The target was a DUF4440 domain-containing protein from Rhizorhabdus; the sequence shown may cover only one domain of it. The binding site lay mostly on β-strands, with a few neighbouring loop residues, and the 63-residue minibinder met it with two helices. All structures and outcomes were computed, not measured, and each change in binding reflects how a predictive model rated that variant's interface.

Target sequence: MDEQSLIAAEHRRRRLSVEGDAAGLEAMMADGFYYAHLNGLTDDRESYLARIRAGEVHYTTMTAHDLDAHLIGSAGWIRGVSRVGYRRPDTGEEGLAETLFLSVWAHEDGGWRIAAYASTQLPAQG

Starting design: RRWRRRRRRRRRDGGAVDDDIIAVAEAALAHLEQQYERFGGEDAEVYSFFINFLKFFLDNYRR

Co-folded model of the target and the binder:
């Protein structure tokens, strides 16, 4: 396990989210997975997967750039910039946002599993 | 008869993975707190947000 494999796991998680591949996501999520949104909304592993399975939101893009990865033993964390596009099929609502993010990962069973994710608005310029 | 007890025990006895997750979150928290103390300024809200996130994550993990 190394920095490049950790970064690849972050990109793979994002690709699977855009594809709506709940089974692929489940295979790379820790049991204690925790996702925090700026507005106080949270997900755990089951609520995140349920949202993907139900198609309540369709991710049109979920790329990441300016990544820094930090390894600590069999674990690591990443920070960077996330670009997320989405559409809500039931209302027609759509959005595209660029945010700062932090993700926490643990390496187990021969692969990386995401344990936590949070994102927040980019700071205002000036 | 023992189905709920197994669940509670597994949650606490998921120890190796839980210990790794806790250690990683605590290390990230310590790193961010060090950066916040050292470099504050215009990025302070960003560090504070992630610091608070990790604290909430750790607190919930112990329930």
């Amino acid at each position: 396990m190394d920095e490049q494999s950790l970064i690849a796991a972050e990109h793979r998680r994002r690709r699977l989210s855009v594809e709506g591949d709940a089974a692929g996501l489940e295979a790379m999520m820790a049991d204690g997975f925790y996702y925090a949104h700026l507005n106080g909304l949270t997900d755990d592993r089951e609520s995140y997967l349920a949202r993907i399975r139900a198609g309540e939101v369709h991710y049109t893009t979920m790329t990441a750039h300016d990544l820094d990865a930090h390894l600590i033993g069999s674990a690591g964390w990443i920070r960077g910039v996330s670009r997320v596009g989405y559409r809500r099929p039931d209302t027609g609502e759509e959005g595209l946002a660029e945010t700062l993010f932090l993700s926490v990962w643990a390496h187990e069973d021969g692969g990386w599993r995401i344990a936590a994710y949070a994102s927040t608005q980019l700071p205002a310029q000036g | 008869r023992r189905w709920r007890r197994r669940r509670r025990r597994r949650r606490r006895d998921g120890g190796a993975v839980d210990d790794d997750i806790i250690a990683v979150a605590e290390a990230a928290l310590a790193h961010l707190e060090q950066q916040y103390e050292r470099f504050g300024g215009e990025d302070a809200e960003v560090y504070s947000f992630f610091i608070n996130f990790l604290k909430f994550f750790l607190d919930n993990y112990r329930r």

Each round mutated the best design so far and was compared with it. Mutated positions always belong to the binder.

## Round 1: Phe53→Thr

Phe53→Thr weakened predicted binding. In the second helix, the phenylalanine had lain against the target's Tyr34, Ala36, Ala116, Tyr117 and Ala118, whereas the threonine variant could not be placed on the target with confidence. Alanines leave a shallow nonpolar surface that a broad ring can cover, and a short, polar side chain probably could not do the same. The starting design was kept.

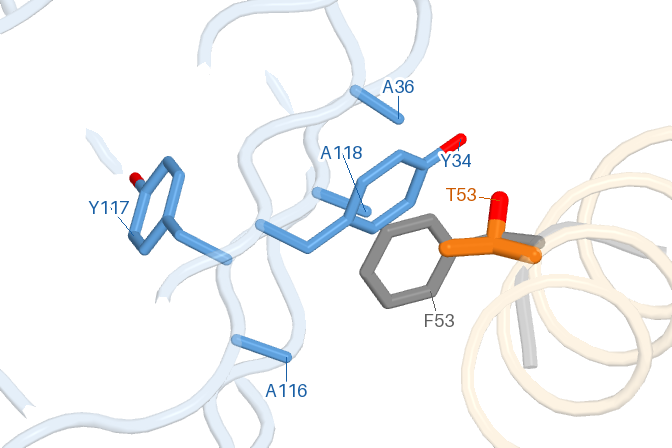
Phe53→Thr beside target Tyr34, Ala36, Ala116, Tyr117 and Ala118, with the old side chain in gray, the new one in orange and target residues in blue. Here and below, any dashes link polar atoms that lie close in one sampled model; only those that persist from model to model count as bonds in the text.

## Round 2: Ala25→Gly + Leu54→Arg

The pair Ala25→Gly + Leu54→Arg ranked lower and was dropped. Ala25, in the first helix, had made no consistent target contact, and Leu54, in the second, only grazed the target's Val104. The variant had no reliable bound arrangement. Glycine can destabilise a helix and arginine brings charge to a nonpolar spot, so either could have been responsible.

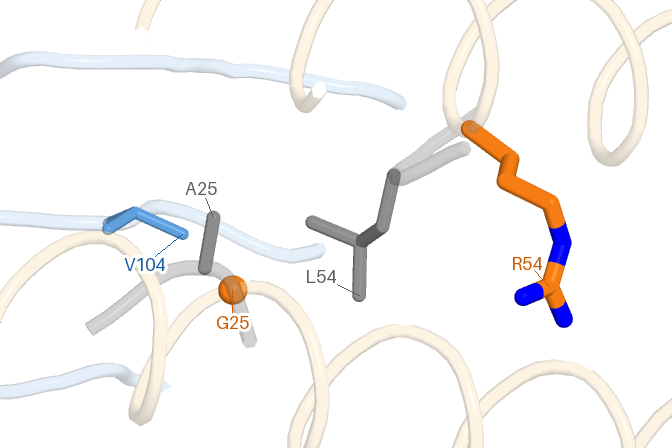
Ala25→Gly + Leu54→Arg, shown with target Val104.

## Round 3: His31→Phe

With His31→Phe, predicted binding was much stronger, and the mutation was carried forward. The histidine, in the first helix, had rested on the target's Trp77; phenylalanine kept that contact and also reached Arg79. A more hydrophobic ring plausibly suited both the indole and the long arginine side chain. Elsewhere, binder Asp20, Ala23 and Val46 gained contacts with target Gly73, Ile72 and Thr120, respectively, while binder Ile21 lost target Ala115.

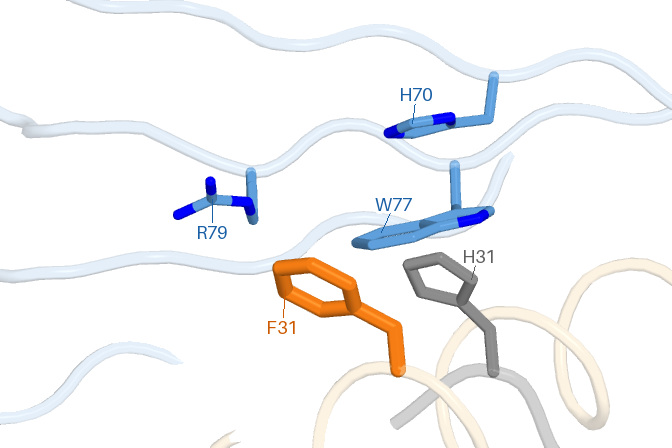
His31→Phe with target His70, Trp77 and Arg79.

## Round 4: Phe49→Asp

Phe49→Asp ranked lower and was not retained. This second-helix ring had covered the target's Ala118, Ser119 and Thr120. Aspartate touched only Thr120, to which it hydrogen-bonded, and contacts were also lost between binder Ala23 and target Ile72 and between binder Phe57 and target Val104. The hydrogen bond apparently did not make up for the lost nonpolar coverage.

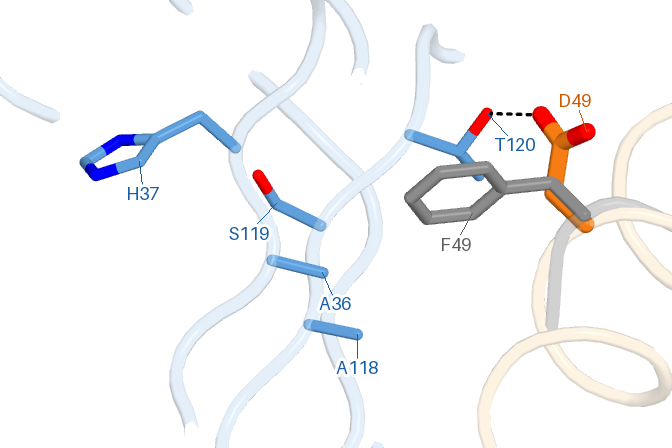
Phe49→Asp with target Ala36, His37, Ala118, Ser119 and Thr120.

## Round 5: Leu32→Tyr

Leu32→Tyr strengthened predicted binding and joined Phe31 in the best design so far. Leucine had only brushed the target's Leu102 from the first helix, but tyrosine settled against both Leu102 and Trp77. The larger ring probably filled space between these hydrophobic side chains. Binder Phe53 also gained contact with Leu102, while binder Val46 lost the target's Pro123.

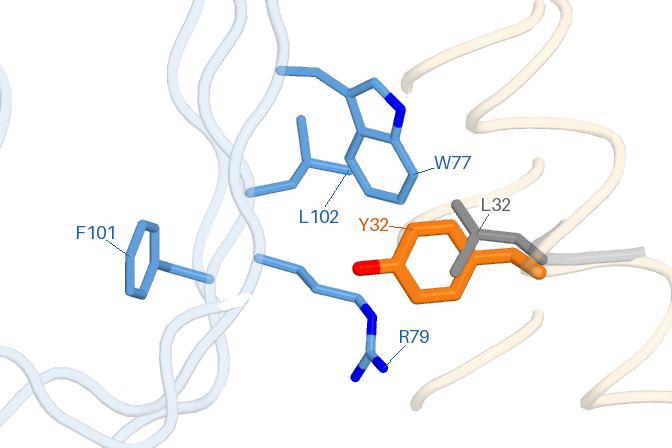
Leu32→Tyr with target Trp77, Arg79, Phe101 and Leu102.

## Round 6: Phe50→Tyr + Phe53→Ile

Predicted binding was much weaker after Phe50→Tyr + Phe53→Ile, and both were discarded. Tyr50 hydrogen-bonded to the backbone of the target's Phe101 and still touched Phe101 and Leu102, but lost the phenylalanine's contacts with Leu100, Ala118 and Thr120. Of the broad target patch under Phe53, isoleucine retained only Ala118. Both second-helix positions thus covered less surface, and the loss could not be assigned to either alone.

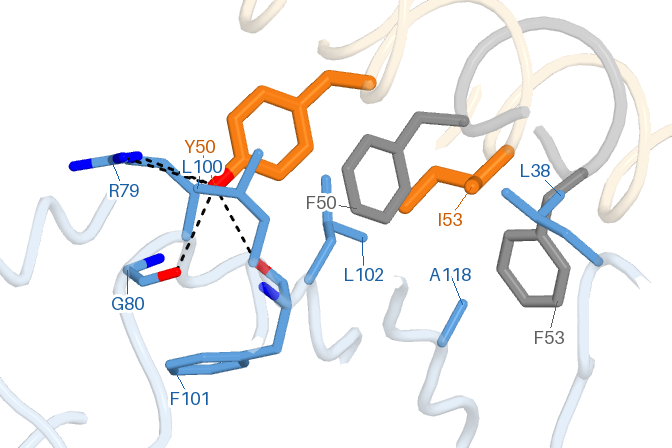
Phe50→Tyr + Phe53→Ile with target residues including Leu100, Phe101, Leu102 and Ala118.

## Round 7: Phe49→Tyr + Phe50→Tyr

Phe49→Tyr + Phe50→Tyr ranked lower, so both phenylalanines stayed. Tyr49 hydrogen-bonded to the backbone of the target's Ser119 but left Ala118. Tyr50 kept the earlier contacts, added Ser119, and hydrogen-bonded to the target backbone at Leu100, Phe101 and Thr120. These extra bonds brought no net benefit, perhaps because burying hydroxyl groups requires stripping away their water.

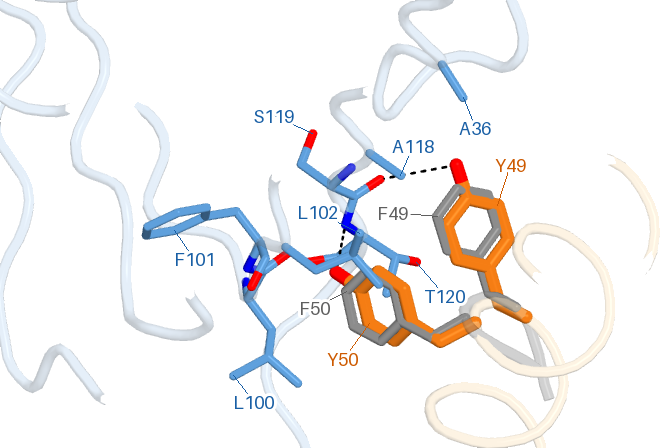
Phe49→Tyr + Phe50→Tyr with target Ala36, Leu100, Phe101, Leu102 and Ala118 to Thr120.

## Round 8: Phe56→Tyr

Phe56→Tyr left predicted binding about the same and was not adopted. The phenylalanine, late in the second helix, had no stable contact with the target, while tyrosine leaned on the target's Tyr34. This contact may have been too peripheral to matter.

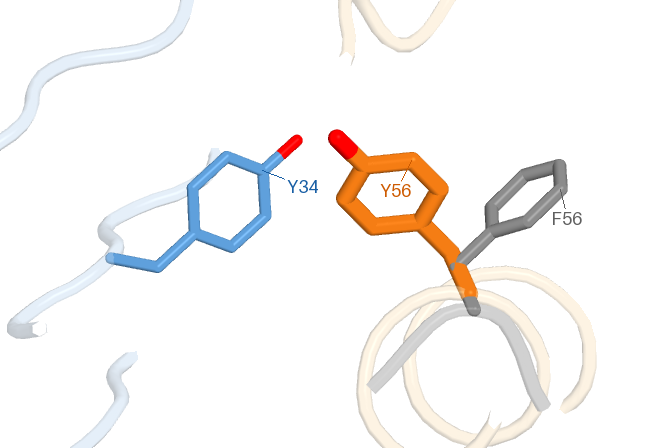
Phe56→Tyr next to target Tyr34.

## Round 9: Trp3→Ile

The ranking hardly moved with Trp3→Ile, and tryptophan remained. Neither residue made lasting contact with the target from the binder's N-terminal loop, which was consistent with the lack of effect.

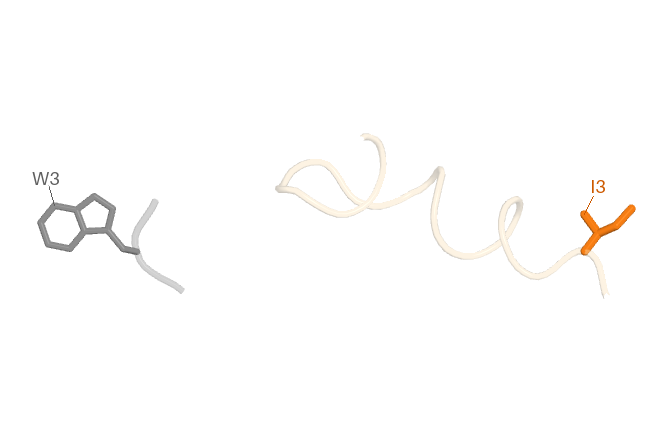
Trp3→Ile, with the old binder laid onto the new pose and no target residue near enough to draw.

## Round 10: Ile21→His + Phe49→Tyr

Ile21→His + Phe49→Tyr ranked far lower and was rejected. In the first helix, histidine touched the target's Ala106, as isoleucine had. Tyr49 hydrogen-bonded to the target backbone at Ala36, His37 and Ser119, and exchanged contact with Ala118 for Leu38. Binder Asp20 shifted from target Ile72 to Ala75 and hydrogen-bonded to Ser74. Placing more polar groups on nonpolar surface may have been costly at either mutated position, but the two effects were not separated.

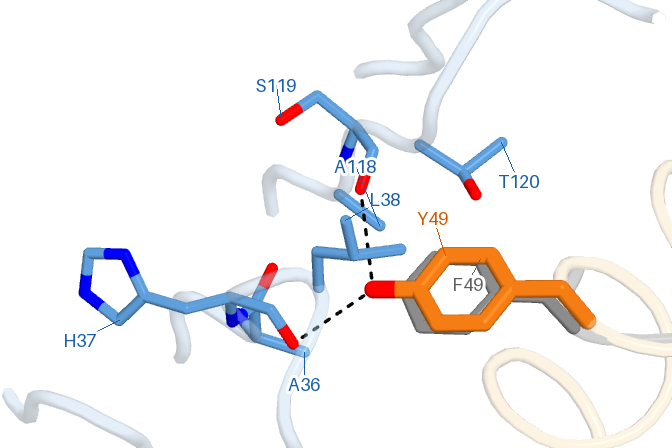
Phe49→Tyr with target Ala36, His37, Leu38 and Ala118 to Thr120.

## Round 11: Asp13→Arg + Ile21→Val

Asp13→Arg + Ile21→Val gave stronger predicted binding, and the variant became the best design so far. Loop position 13 had no persistent target contact with either side chain. Valine kept the isoleucine's contact with the target's Ala106 and added Ala75, suggesting that a smaller nonpolar residue fitted closely between these alanines. The charge reversal could also have contributed at longer range, so neither mutation could be credited alone.

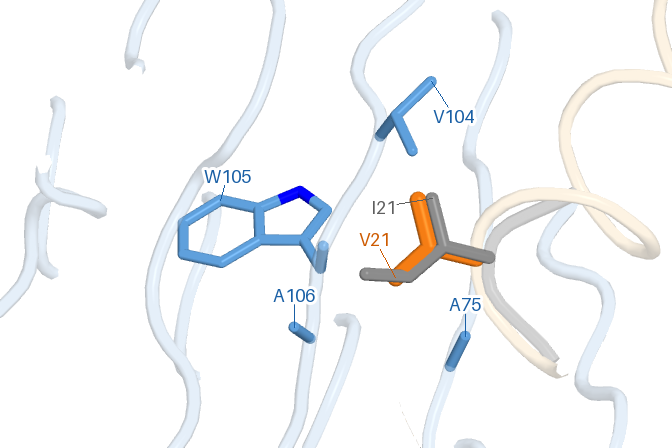
Ile21→Val with target Ala75, Val104, Trp105 and Ala106.

## Round 12: Arg6→Asp

Arg6→Asp made no appreciable difference to predicted binding and was left out. This position in the N-terminal loop did not steadily engage the target before or after, so its charge seemed to matter little.

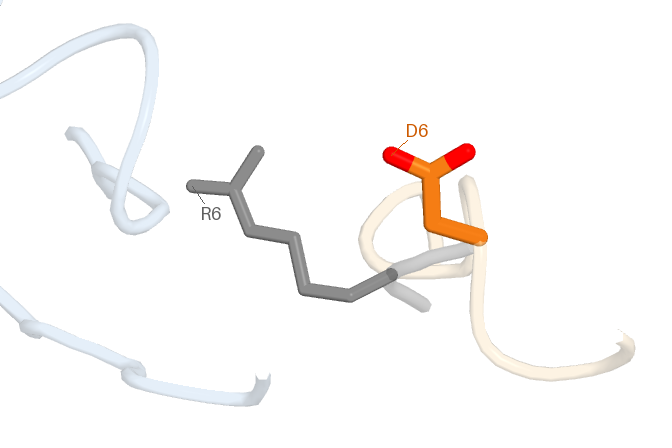
Arg6→Asp, with the old binder superimposed on the new pose and no target residue close enough to show.

## Round 13: Val24→Ala

The Val24→Ala variant ranked about level, and valine was kept. From the first helix, valine had touched the target's Ile72, Ala75, Gly76 and Trp77; alanine reached only Ile72 and Gly76. Binder Val17 also lost target Glu108, and binder Ala23 lost Ile72. The contacts did not explain why these losses were tolerated.

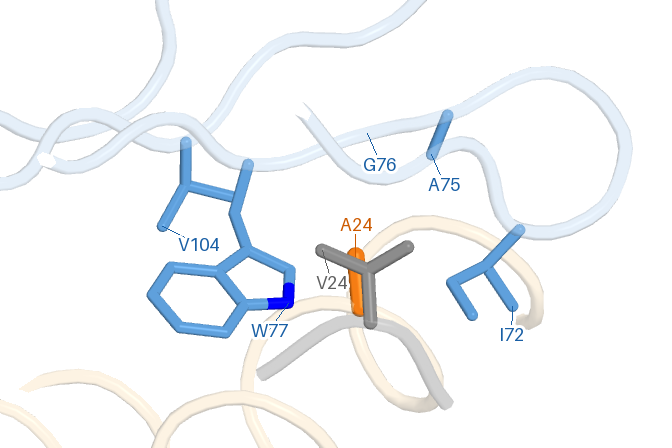
Val24→Ala with target Ile72, Ala75, Gly76, Trp77 and Val104.

## Round 14: Phe56→Tyr

Tried on the updated design, Phe56→Tyr again left the ranking essentially unchanged and was set aside. By now the phenylalanine itself lay against the target's Tyr34. Tyrosine did likewise, and binder Phe57 gained contact with the same residue. Either ring appeared adequate here.

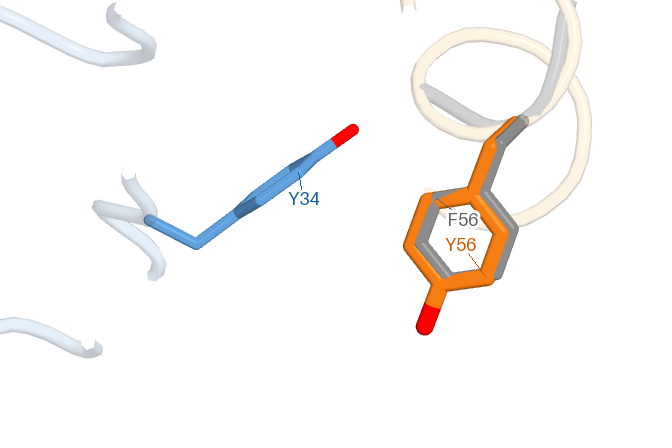
Phe56→Tyr alongside target Tyr34.

## Round 15: Trp3→Ile

Predicted binding held steady when Trp3→Ile was repeated, and the mutation was not taken up. In this background the tryptophan had rested on the target's Ala36 and Thr42, contacts that isoleucine lacked. Their loss without penalty suggested that this loop residue was no important anchor.

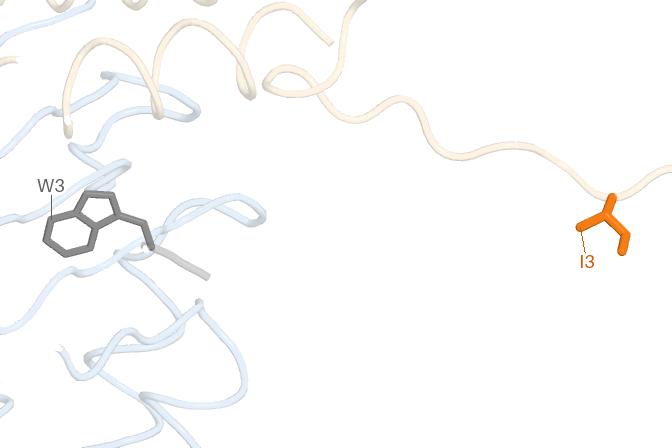
Trp3→Ile, with the old binder overlaid on the new pose and no target residue within drawing range.

## Round 16: Asp43→Met

Asp43→Met ranked about the same, so aspartate stayed. Both side chains, at the start of the second helix, touched the target's Pro123, and in the variant binder Val46 did so too. This loop at the rim of the site seemed to accept a charged or a nonpolar neighbour equally well.

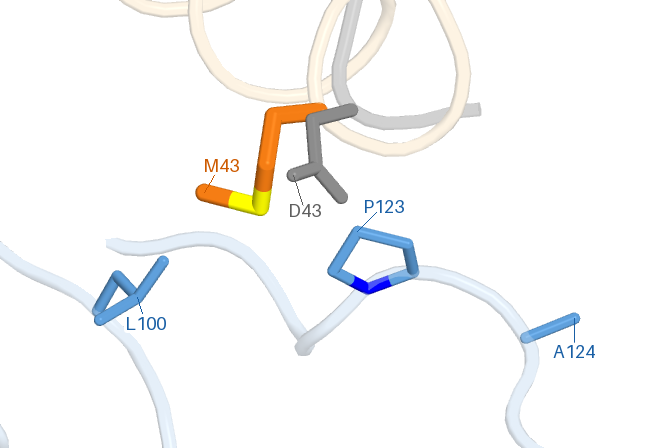
Asp43→Met with target Leu100, Pro123 and Ala124.

## Round 17: Ala28→Val

Predicted binding weakened with Ala28→Val, which was not carried forward. Alanine had sat against the target's Trp77 in the middle of the first helix. Valine also reached Leu102, and binder Asp43 gained a hydrogen bond to the backbone of target Ala124, but binder Tyr32 lost Trp77. The branched side chain probably crowded the neighbouring aromatic packing.

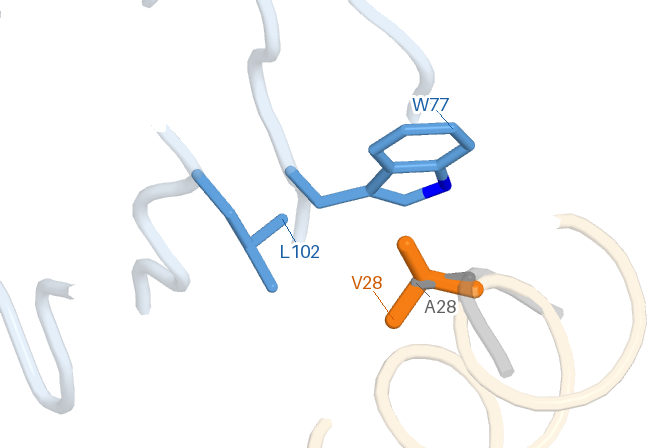
Ala28→Val with target Trp77 and Leu102.

## Round 18: Glu42→Asp

Glu42→Asp had no clear effect on the ranking and was not kept. The mutation shortened a side chain in the loop between the helices while preserving its charge, and neither form held a contact with the target.

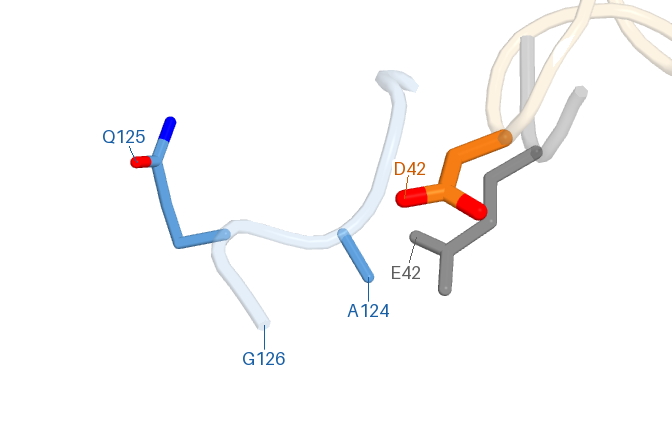
Glu42→Asp with target Ala124, Gln125 and Gly126.

## Round 19: Ala28→Phe

Ala28→Phe made predicted binding much weaker, and alanine was retained. The ring extended beyond the target's Trp77 to Leu102 and Val104, and binder Val46 gained target Pro123. However, binder Phe31 and Tyr32 both lost Trp77, and binder Ala23 lost target Ile72. Together with the valine result, this suggested that added bulk at position 28 wedged the first helix out of its close fit.

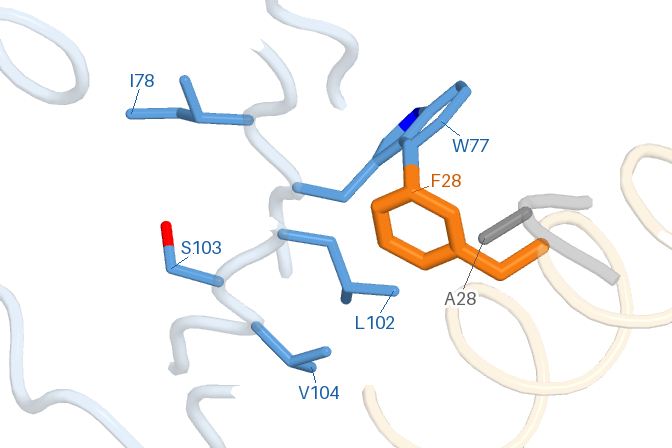
Ala28→Phe with target Trp77, Ile78, Leu102, Ser103 and Val104.

## The final design

The best design overall was the one from round 11, which carried Asp13→Arg + Ile21→Val + His31→Phe + Leu32→Tyr. It ranked far higher than the starting design, and its interface was predicted with confidence.

Final design: RRWRRRRRRRRRRGGAVDDDVIAVAEAALAFYEQQYERFGGEDAEVYSFFINFLKFFLDNYRR

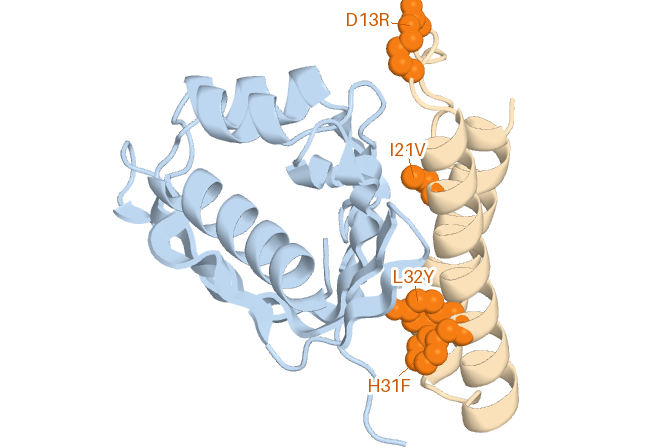
The final complex, with the target in pale blue, the binder in pale orange and side chains that differ from the start as orange spheres.

## What the target wants from a binder

The predictions favoured hydrophobic, largely aromatic coverage of the target's strands. On the binder's first helix, Phe31 against target Trp77 and Arg79, and Tyr32 against Trp77 and Leu102, each improved the ranking individually. Position 28 was best left as alanine, apparently so that both rings could reach Trp77. Compact nonpolar residues suited the nearby surface: valine at 21, against target Ala75 and Ala106, was part of a favourable pair, and position 24 accepted valine or alanine.

On the second helix, the predictions favoured phenylalanine at 49, 50 and 53, together spanning target Tyr34, Ala36, Leu100 to Leu102 and Ala116 to Thr120. Every variant that altered these rings ranked lower, although position 50 was never changed alone. The tested replacements at binder positions 3, 6, 42, 43 and 56 made little difference.

The changes to avoid, by these predictions, were added bulk at position 28, smaller or polar replacements for the central phenylalanines, and trading nonpolar coverage for hydrogen bonds to the target's strands.